A protein surface that mixes hydrophobic helical side chains with polar and charged loops poses a double problem: a binder must cover the former without leaving the latter short of partners. Such a site on a STAS/SEC14 domain-containing protein from Pontibacter was the target for a nanobody. All structures and shifts in binding described here were computed from predicted interfaces, not measured.

Target sequence: MEGDVFVTIKSHQTYIEAKWSGHITSCDIITASRVYLSLMQTHDCPDKLLNDKTDVTGDWSDANDWMEFEWLPQAVFAGLRFMAHVYSSNMFSRLSARDLYLRVTPRLQMQNFNNREEGLHWLLTCLPSEQEEEVR

Starting nanobody: EVQLVESGGGLVQPGGSLTLSCAASGFIFRLASMAWYRQAPGKKRELVAFILDDGTIFYMDSVKGRFTISRDNAKNSVYLQMNSLRAEDTAVYYCAAKSRLLRRISWGQGTLVTVSS

Folding the sequences together gives this model.
């Protein structure tokens, strides 16, 4: 892969963590989201994503049309159900995240948080209905 | 072994209709979410519509109002009714399945739809 790393993806037992950093463009969002979608389509991935943009700058709102109309339906079909988004302090990045929230809810259960710990706590308390999966 | 077998493709004039079928086996069908994807020549495979195991249905904007997805759990089958077909609908159409019991999306081999005057 050429160029600087702008997102790292770490697999945890019950969620995936994507940690972003640097000045992020809409193209960067789309590129990384295609990779994550491919992983969801080819692997057994948790249905929960912690999307940490604490250290991000940039206005990536131009990616939100693509996210809503191209990425989201495929991600939902692949099994993604919950996303905790951790805000940057950068105002344009925060507005991009608010716009995304309005577009994806309720098809994807997304929430925005000011810090990682609150986002992770919320994410770990999200549960699918457990009584609809099996009959005793 | 998971198997998804598409049928119903063919040549049709613009404005015409086709019904695609996908027969599934090798997994618990009622627990799976089912989708139709398509791939036009020289383009990436794209989602068309899905129907989740809970009955939730989604259509891409390009087909909304013209296409209808449905499933019959008794026949382990998913269908795509395609109406008001246009030249840009020409593609190979793929059936896809995903569930908590499947590690990844399973794909059929595809059925060709050609819309041409």
């Amino acid at each position: 892969m050429e160029g600087d790393v702008f997102v790292t993806i770490k697999s945890h037992q019950t969620y995936i963590e994507a940690k972003w950093s640097g000045h992020i463009t809409s193209c960067d969002i789309i590129t990384a989201s295609r990779v994550y979608l491919s992983l969801m389509q080819t692997h057994d991935c948790p249905d929960k994503l912690l999307n940490d943009k604490t250290d991000v700058t940039g206005d990536w709102s131009d990616a939100n049309d693509w996210m809503e109309f191209e990425w989201l339906p495929q991600a939902v079909f692949a099994g993604l159900r919950f996303m905790a988004h951790v805000y940057s302090s950068n105002m344009f990045s925060r507005l991009s995240a608010r716009d995304l929230y309005l577009r994806v809810t309720p098809r994807l259960q997304m929430q925005n948080f000011n810090n990682r710990e609150e986002g992770l706590h919320w994410l770990l308390t999200c549960l699918p209905s457990e009584q609809e999966e099996e009959v005793r | 072994e998971v198997q998804l077998v598409e049928s119903g493709g063919g040549l049709v004039q613009p404005g015409g209709s086709l019904t695609l079928s996908c027969a599934a086996s090798g997994f618990i069908f009622r627990l799976a979410s089912m989708a139709w994807y398509r791939q036009a020549p020289g383009k990436k495979r794209e989602l068309v519509a899905f129907i989740l195991d809970d009955g939730t249905i989604f259509y891409m904007d390009s087909v909304k109002g013209r296409f209808t997805i449905s499933r019959d759990n008794a026949k382990n089958s998913v269908y795509l009714q395609m109406n008001s077909l246009r030249a840009e609908d020409t593609a190979v159409y793929y059936c896809a399945a995903k569930s908590r019991l499947l590690r990844r999306i399973s794909w059929g081999q595809g059925t060709l739809v050609t819309v041409s005057s």

Residues are numbered sequentially along each chain, without an antibody numbering scheme. At the outset, binder residues Ser33, Ala35, Tyr37, Phe50, Ala96, Lys98 and Ile105 touched target Phe77, while Leu47, Phe50 and Phe58 lay against target Pro73. Each candidate was compared with the parent sequence, the best design up to that point, and replaced it only by improving on it.

## Candidate 1: Arg103Thr

Arg103Thr, in CDR3, increased predicted affinity and was kept. The arginine had only grazed target His43 and Asp44, whereas threonine formed a main-chain hydrogen bond with the His43 backbone. Binder Phe50 also gained contact with target Val76. The shorter side chain may have let the two backbones approach.

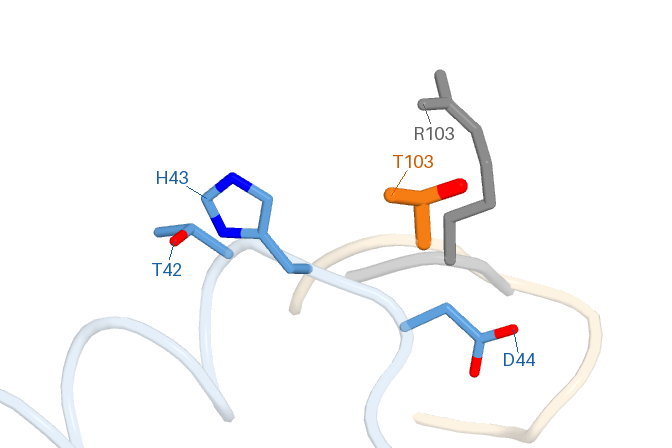
Arg103Thr is shown with the old side chain gray, the new one orange, and target Thr42, His43 and Asp44 blue. These views use one predicted model apiece and draw its polar contacts as dashes; the text counts only contacts that most of the models share.

## Candidate 2: Ala96Met

With Ala96Met, predicted affinity was much lower. The methyl group of this CDR3 alanine had rested against target Phe77, and the variant could not be placed reliably on the target. Methionine probably needed more room than was available.

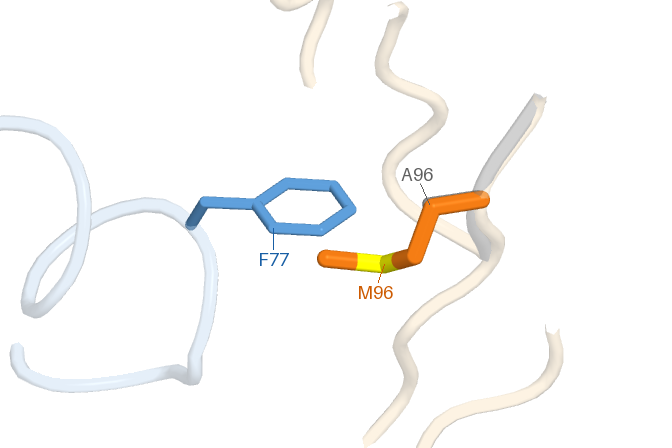
Ala96Met is laid onto the earlier pose, beside target Phe77.

## Candidate 3: Lys98Glu

The CDR3 charge reversal Lys98Glu was strongly disfavored by the calculation. Lysine had lain against target Phe77 and Ala78, but glutamate gave no dependable binding geometry. Its shorter chain may have brought a charge too near these nonpolar groups.

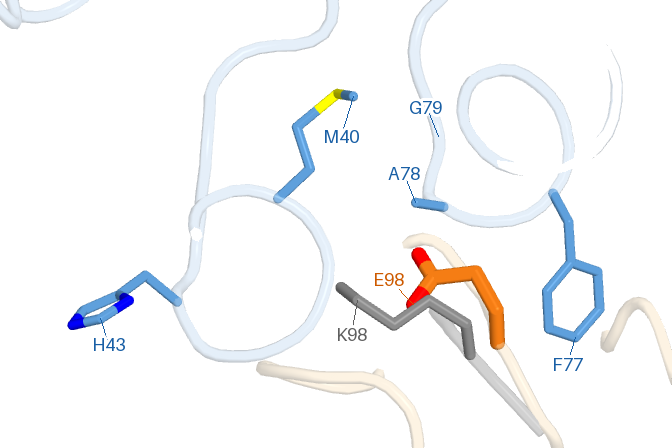
Lys98Glu appears with target Met40, His43, Phe77 and Ala78.

## Candidate 4: Phe50Met

Phe50Met, in CDR2, made the modelled interaction much weaker. The ring had spanned target Pro73, Val76 and Phe77, and without it the binding mode became uncertain. Although hydrophobic, flexible methionine apparently could not replace a broad, rigid surface.

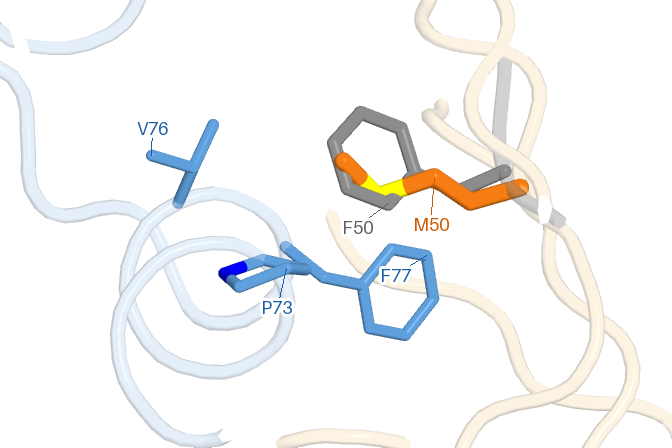
Phe50Met is drawn with target Pro73, Val76 and Phe77.

## Candidate 5: Ser33Asp

Predicted affinity decreased with Ser33Asp in CDR1. Aspartate preserved serine's contact with target Phe77 and added a salt bridge to target Arg107. However, binder Phe50 lost target Val76, and binder Arg100 approached the like charge of target Arg81. These shifts, with the cost of desolvating a carboxylate, may have outweighed the new pairing.

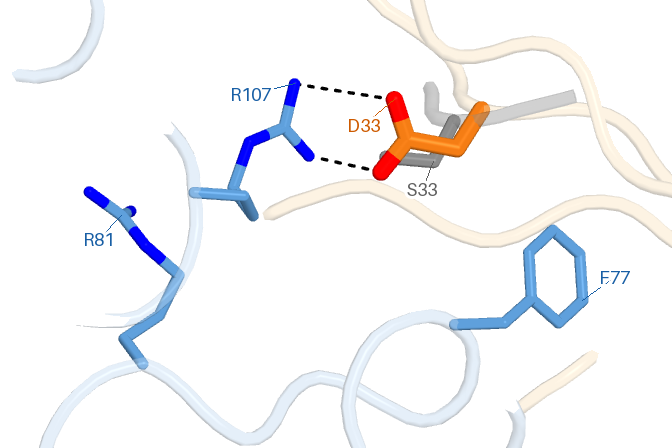
Ser33Asp is shown with target Phe77, Arg81 and Arg107.

## Candidate 6: Arg100Tyr

Arg100Tyr lowered predicted affinity. This CDR3 arginine had skimmed target Asp44, Glu132 and Glu134, while tyrosine found no lasting partner. Opposite charges attract without close packing, so removing the positive charge plausibly sacrificed a diffuse attraction.

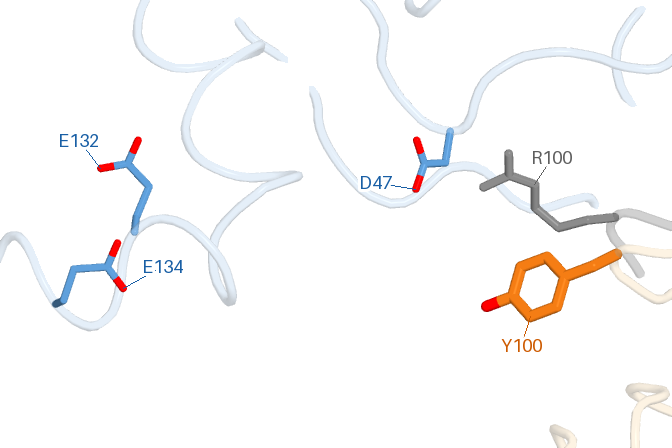
Arg100Tyr appears with target Asp47, Glu132 and Glu134.

## Candidate 7: Arg104Val

Arg104Val left predicted affinity essentially unchanged and was not adopted. Valine maintained this CDR3 position's contact with target Thr42 and added His43, but binder Phe50 lost target Val76. Gain and loss may have cancelled.

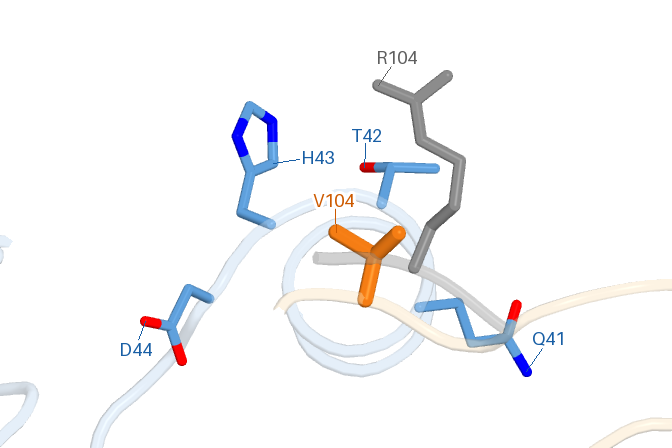
Arg104Val is drawn with target Gln41 through Asp44.

## Candidate 8: Ala35Leu

The modelled interaction became far weaker with Ala35Leu in CDR1. Alanine had sat against target Phe77, and leucine yielded no convincing complex. As at binder position 96, added bulk probably took up space needed by the target's ring.

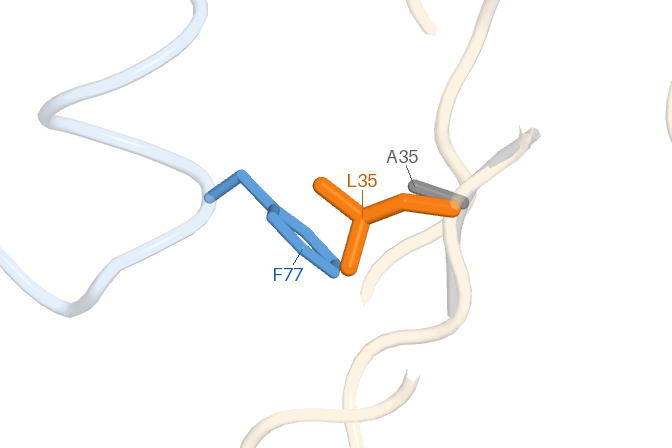
Ala35Leu is superimposed on the earlier pose, with target Phe77.

## Candidate 9: Ser33Val

Ser33Val sharply decreased predicted affinity. Serine had bordered target Phe77, whereas the valine variant had no well-defined placement. Together with the aspartate result, this suggested a cramped position, particularly intolerant of branching next to the backbone.

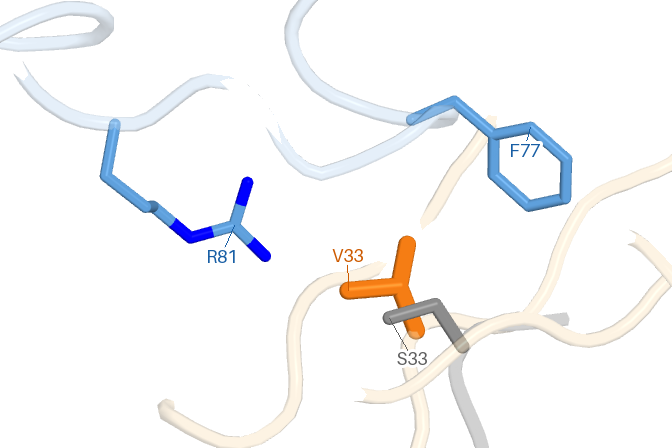
Ser33Val is shown with target Phe77 and Arg81.

## Candidate 10: Leu101Glu

Leu101Glu, in CDR3, was favored by the calculation and joined Arg103Thr in the parent sequence. Neither leucine nor glutamate touched the target consistently, so the contacts did not explain the gain. Glutamate may simply have suited a solvent-facing position.

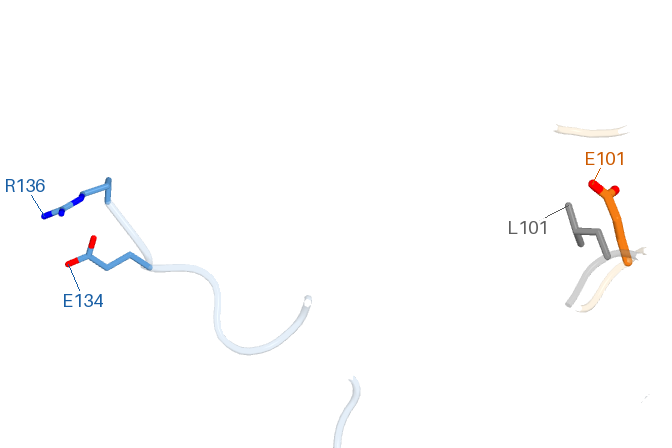
Leu101Glu appears with target Glu134 and Arg136.

## Candidate 11: Ile105Phe

Predicted affinity was far lower with Ile105Phe in CDR3. Like isoleucine, phenylalanine formed a backbone hydrogen bond with target Gln41 and lay against Gln41 and Phe77; it also reached Ala78. The contacts offered no clear cause, although the larger ring may have strained the fit.

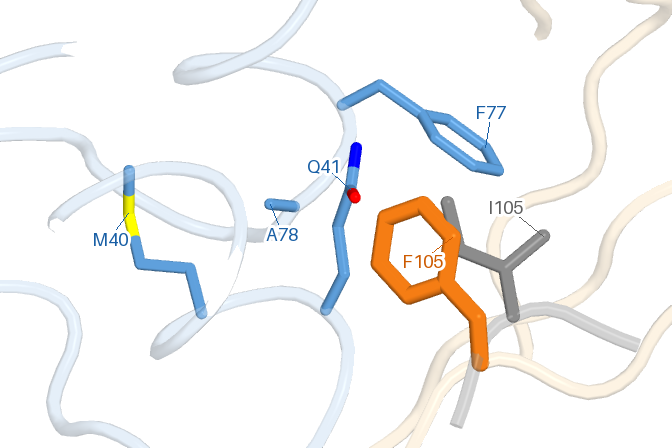
Ile105Phe is drawn with target Met40, Gln41, Phe77 and Ala78.

## Candidate 12: Lys98Leu

Lys98Leu greatly weakened the modelled interaction. Lysine's packing against target Phe77 and Ala78 gave way to an unresolved binding mode. Hydrophobicity alone seemed insufficient: like glutamate, leucine lacked lysine's reach and terminal amine.

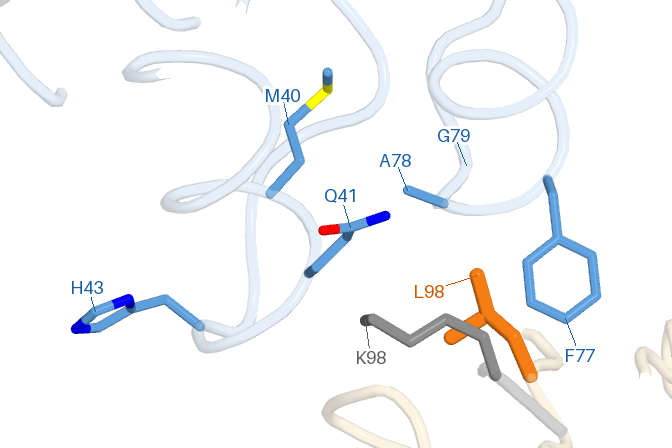
Lys98Leu is shown with target Gln41, His43, Phe77 and Ala78.

## Candidate 13: Lys98Tyr

The calculation heavily disfavored Lys98Tyr. Tyrosine kept target Ala78 and reached Gly79 but gave up Phe77, while binder Phe50 lost target Val76. All three replacements thus pointed to a preference for a long, slender, positively charged side chain.

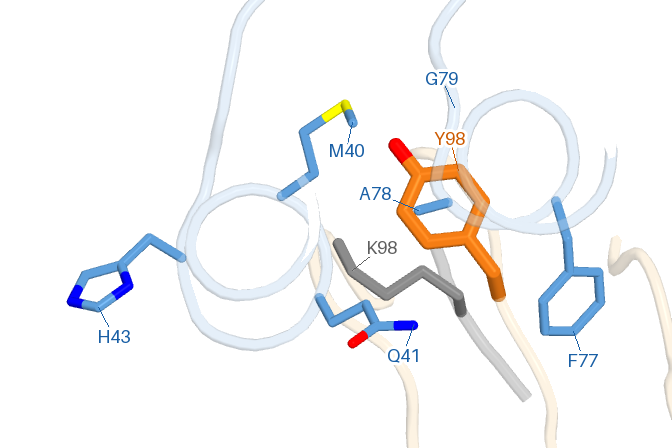
Lys98Tyr appears with target His43, Phe77, Ala78 and Gly79.

## Candidate 14: Ile105Val

With Ile105Val, predicted affinity stayed about level, and the parent sequence retained isoleucine. Valine preserved the backbone hydrogen bond to target Gln41 and the packing against Gln41 and Phe77. This position apparently tolerated losing a carbon far better than gaining a ring.

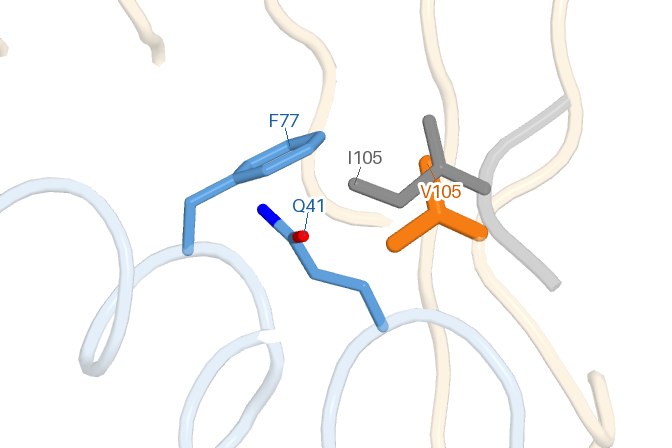
Ile105Val is drawn with target Gln41 and Phe77.

## Candidate 15: Phe58Trp

Phe58Trp, in CDR2, strengthened the modelled interaction and was carried forward. Both rings rested on target Pro73, but the broader indole may have covered it better. Binder Arg100 also gained a salt bridge to target Asp44, so part of the benefit could have been indirect.

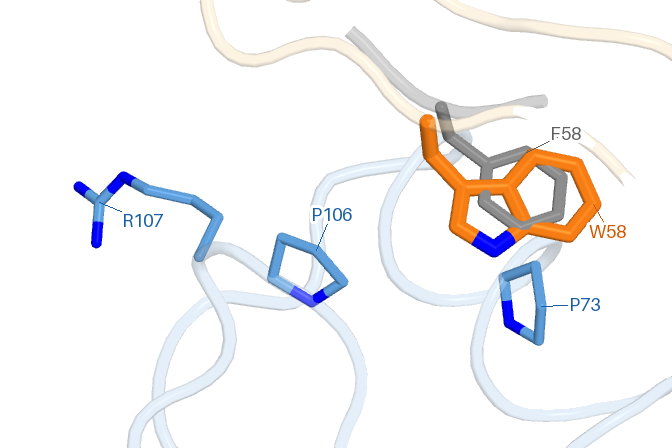
Phe58Trp is shown with target Pro73, Pro106 and Arg107.

## Candidate 16: Leu52Ile

The CDR2 change Leu52Ile made little difference to predicted affinity and was not retained. Leucine had leaned on target Arg107, whereas isoleucine only brushed Val76 and Arg81. A salt bridge formed between binder Asp53 and target Arg81, perhaps offsetting the one lost between binder Arg100 and target Asp44.

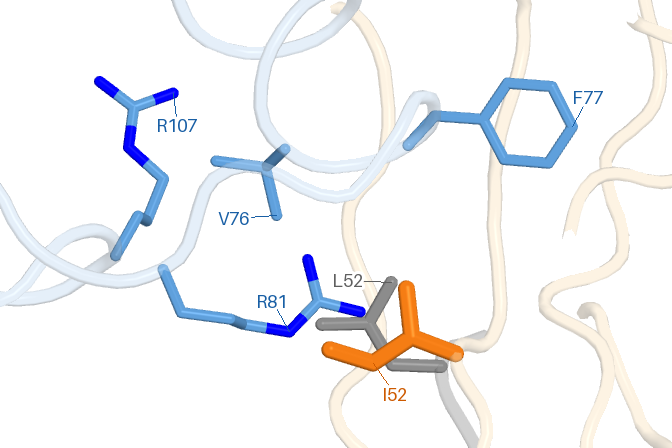
Leu52Ile appears with target Val76, Phe77, Arg81 and Arg107.

## Candidate 17: Ala97Leu

Ala97Leu, in CDR3, decreased predicted affinity. Both residues made only marginal contact with target Phe77, but binder Lys98 lost its packing on target Gln41 and its hydrogen bond to the His43 backbone. Binder Arg100 also parted from target Asp44, suggesting that the extra bulk displaced the loop.

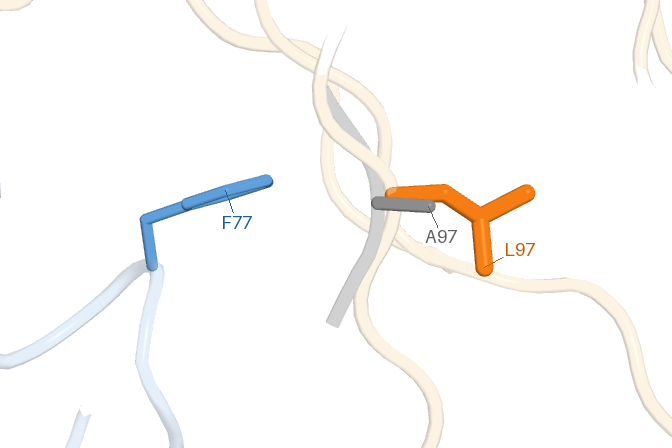
Ala97Leu is drawn with target Phe77.

## The final design and the target's preferences

The best design was Arg103Thr + Leu101Glu + Phe58Trp. Its predicted affinity was much higher than that of the starting nanobody, although its interface was modelled with only moderate confidence.

Final nanobody: EVQLVESGGGLVQPGGSLTLSCAASGFIFRLASMAWYRQAPGKKRELVAFILDDGTIWYMDSVKGRFTISRDNAKNSVYLQMNSLRAEDTAVYYCAAKSRELTRISWGQGTLVTVSS

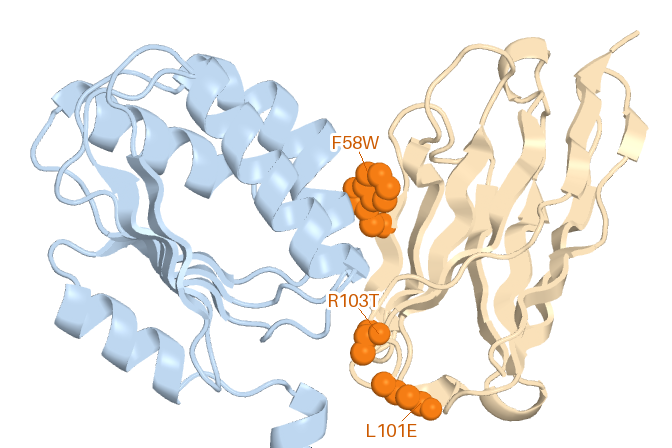
The whole final complex shows the target in pale blue, the binder in pale orange and the changed side chains as orange spheres.

Above all, the predictions favored a close-fitting pocket around target Phe77. On the binder, this meant small residues at 33, 35 and 96, phenylalanine at 50, lysine at 98, and isoleucine or valine at 105, with tryptophan at 58 covering target Pro73 nearby. Framework Tyr37 and Leu47 also met this helical surface but were never varied.

Around that core, the preferred model joined the binder backbone at 103 and 105 to target His43 and Gln41, and paired binder Arg100 and the untested Asp54 with target Asp44 and Arg107, respectively. Threonine was favored at binder position 103 and, for less clear reasons, glutamate at 101. The calculations argued against added bulk at 33, 35, 96, 97 or 105, and against giving up the ring at 50 or the long basic side chains at 98 and 100.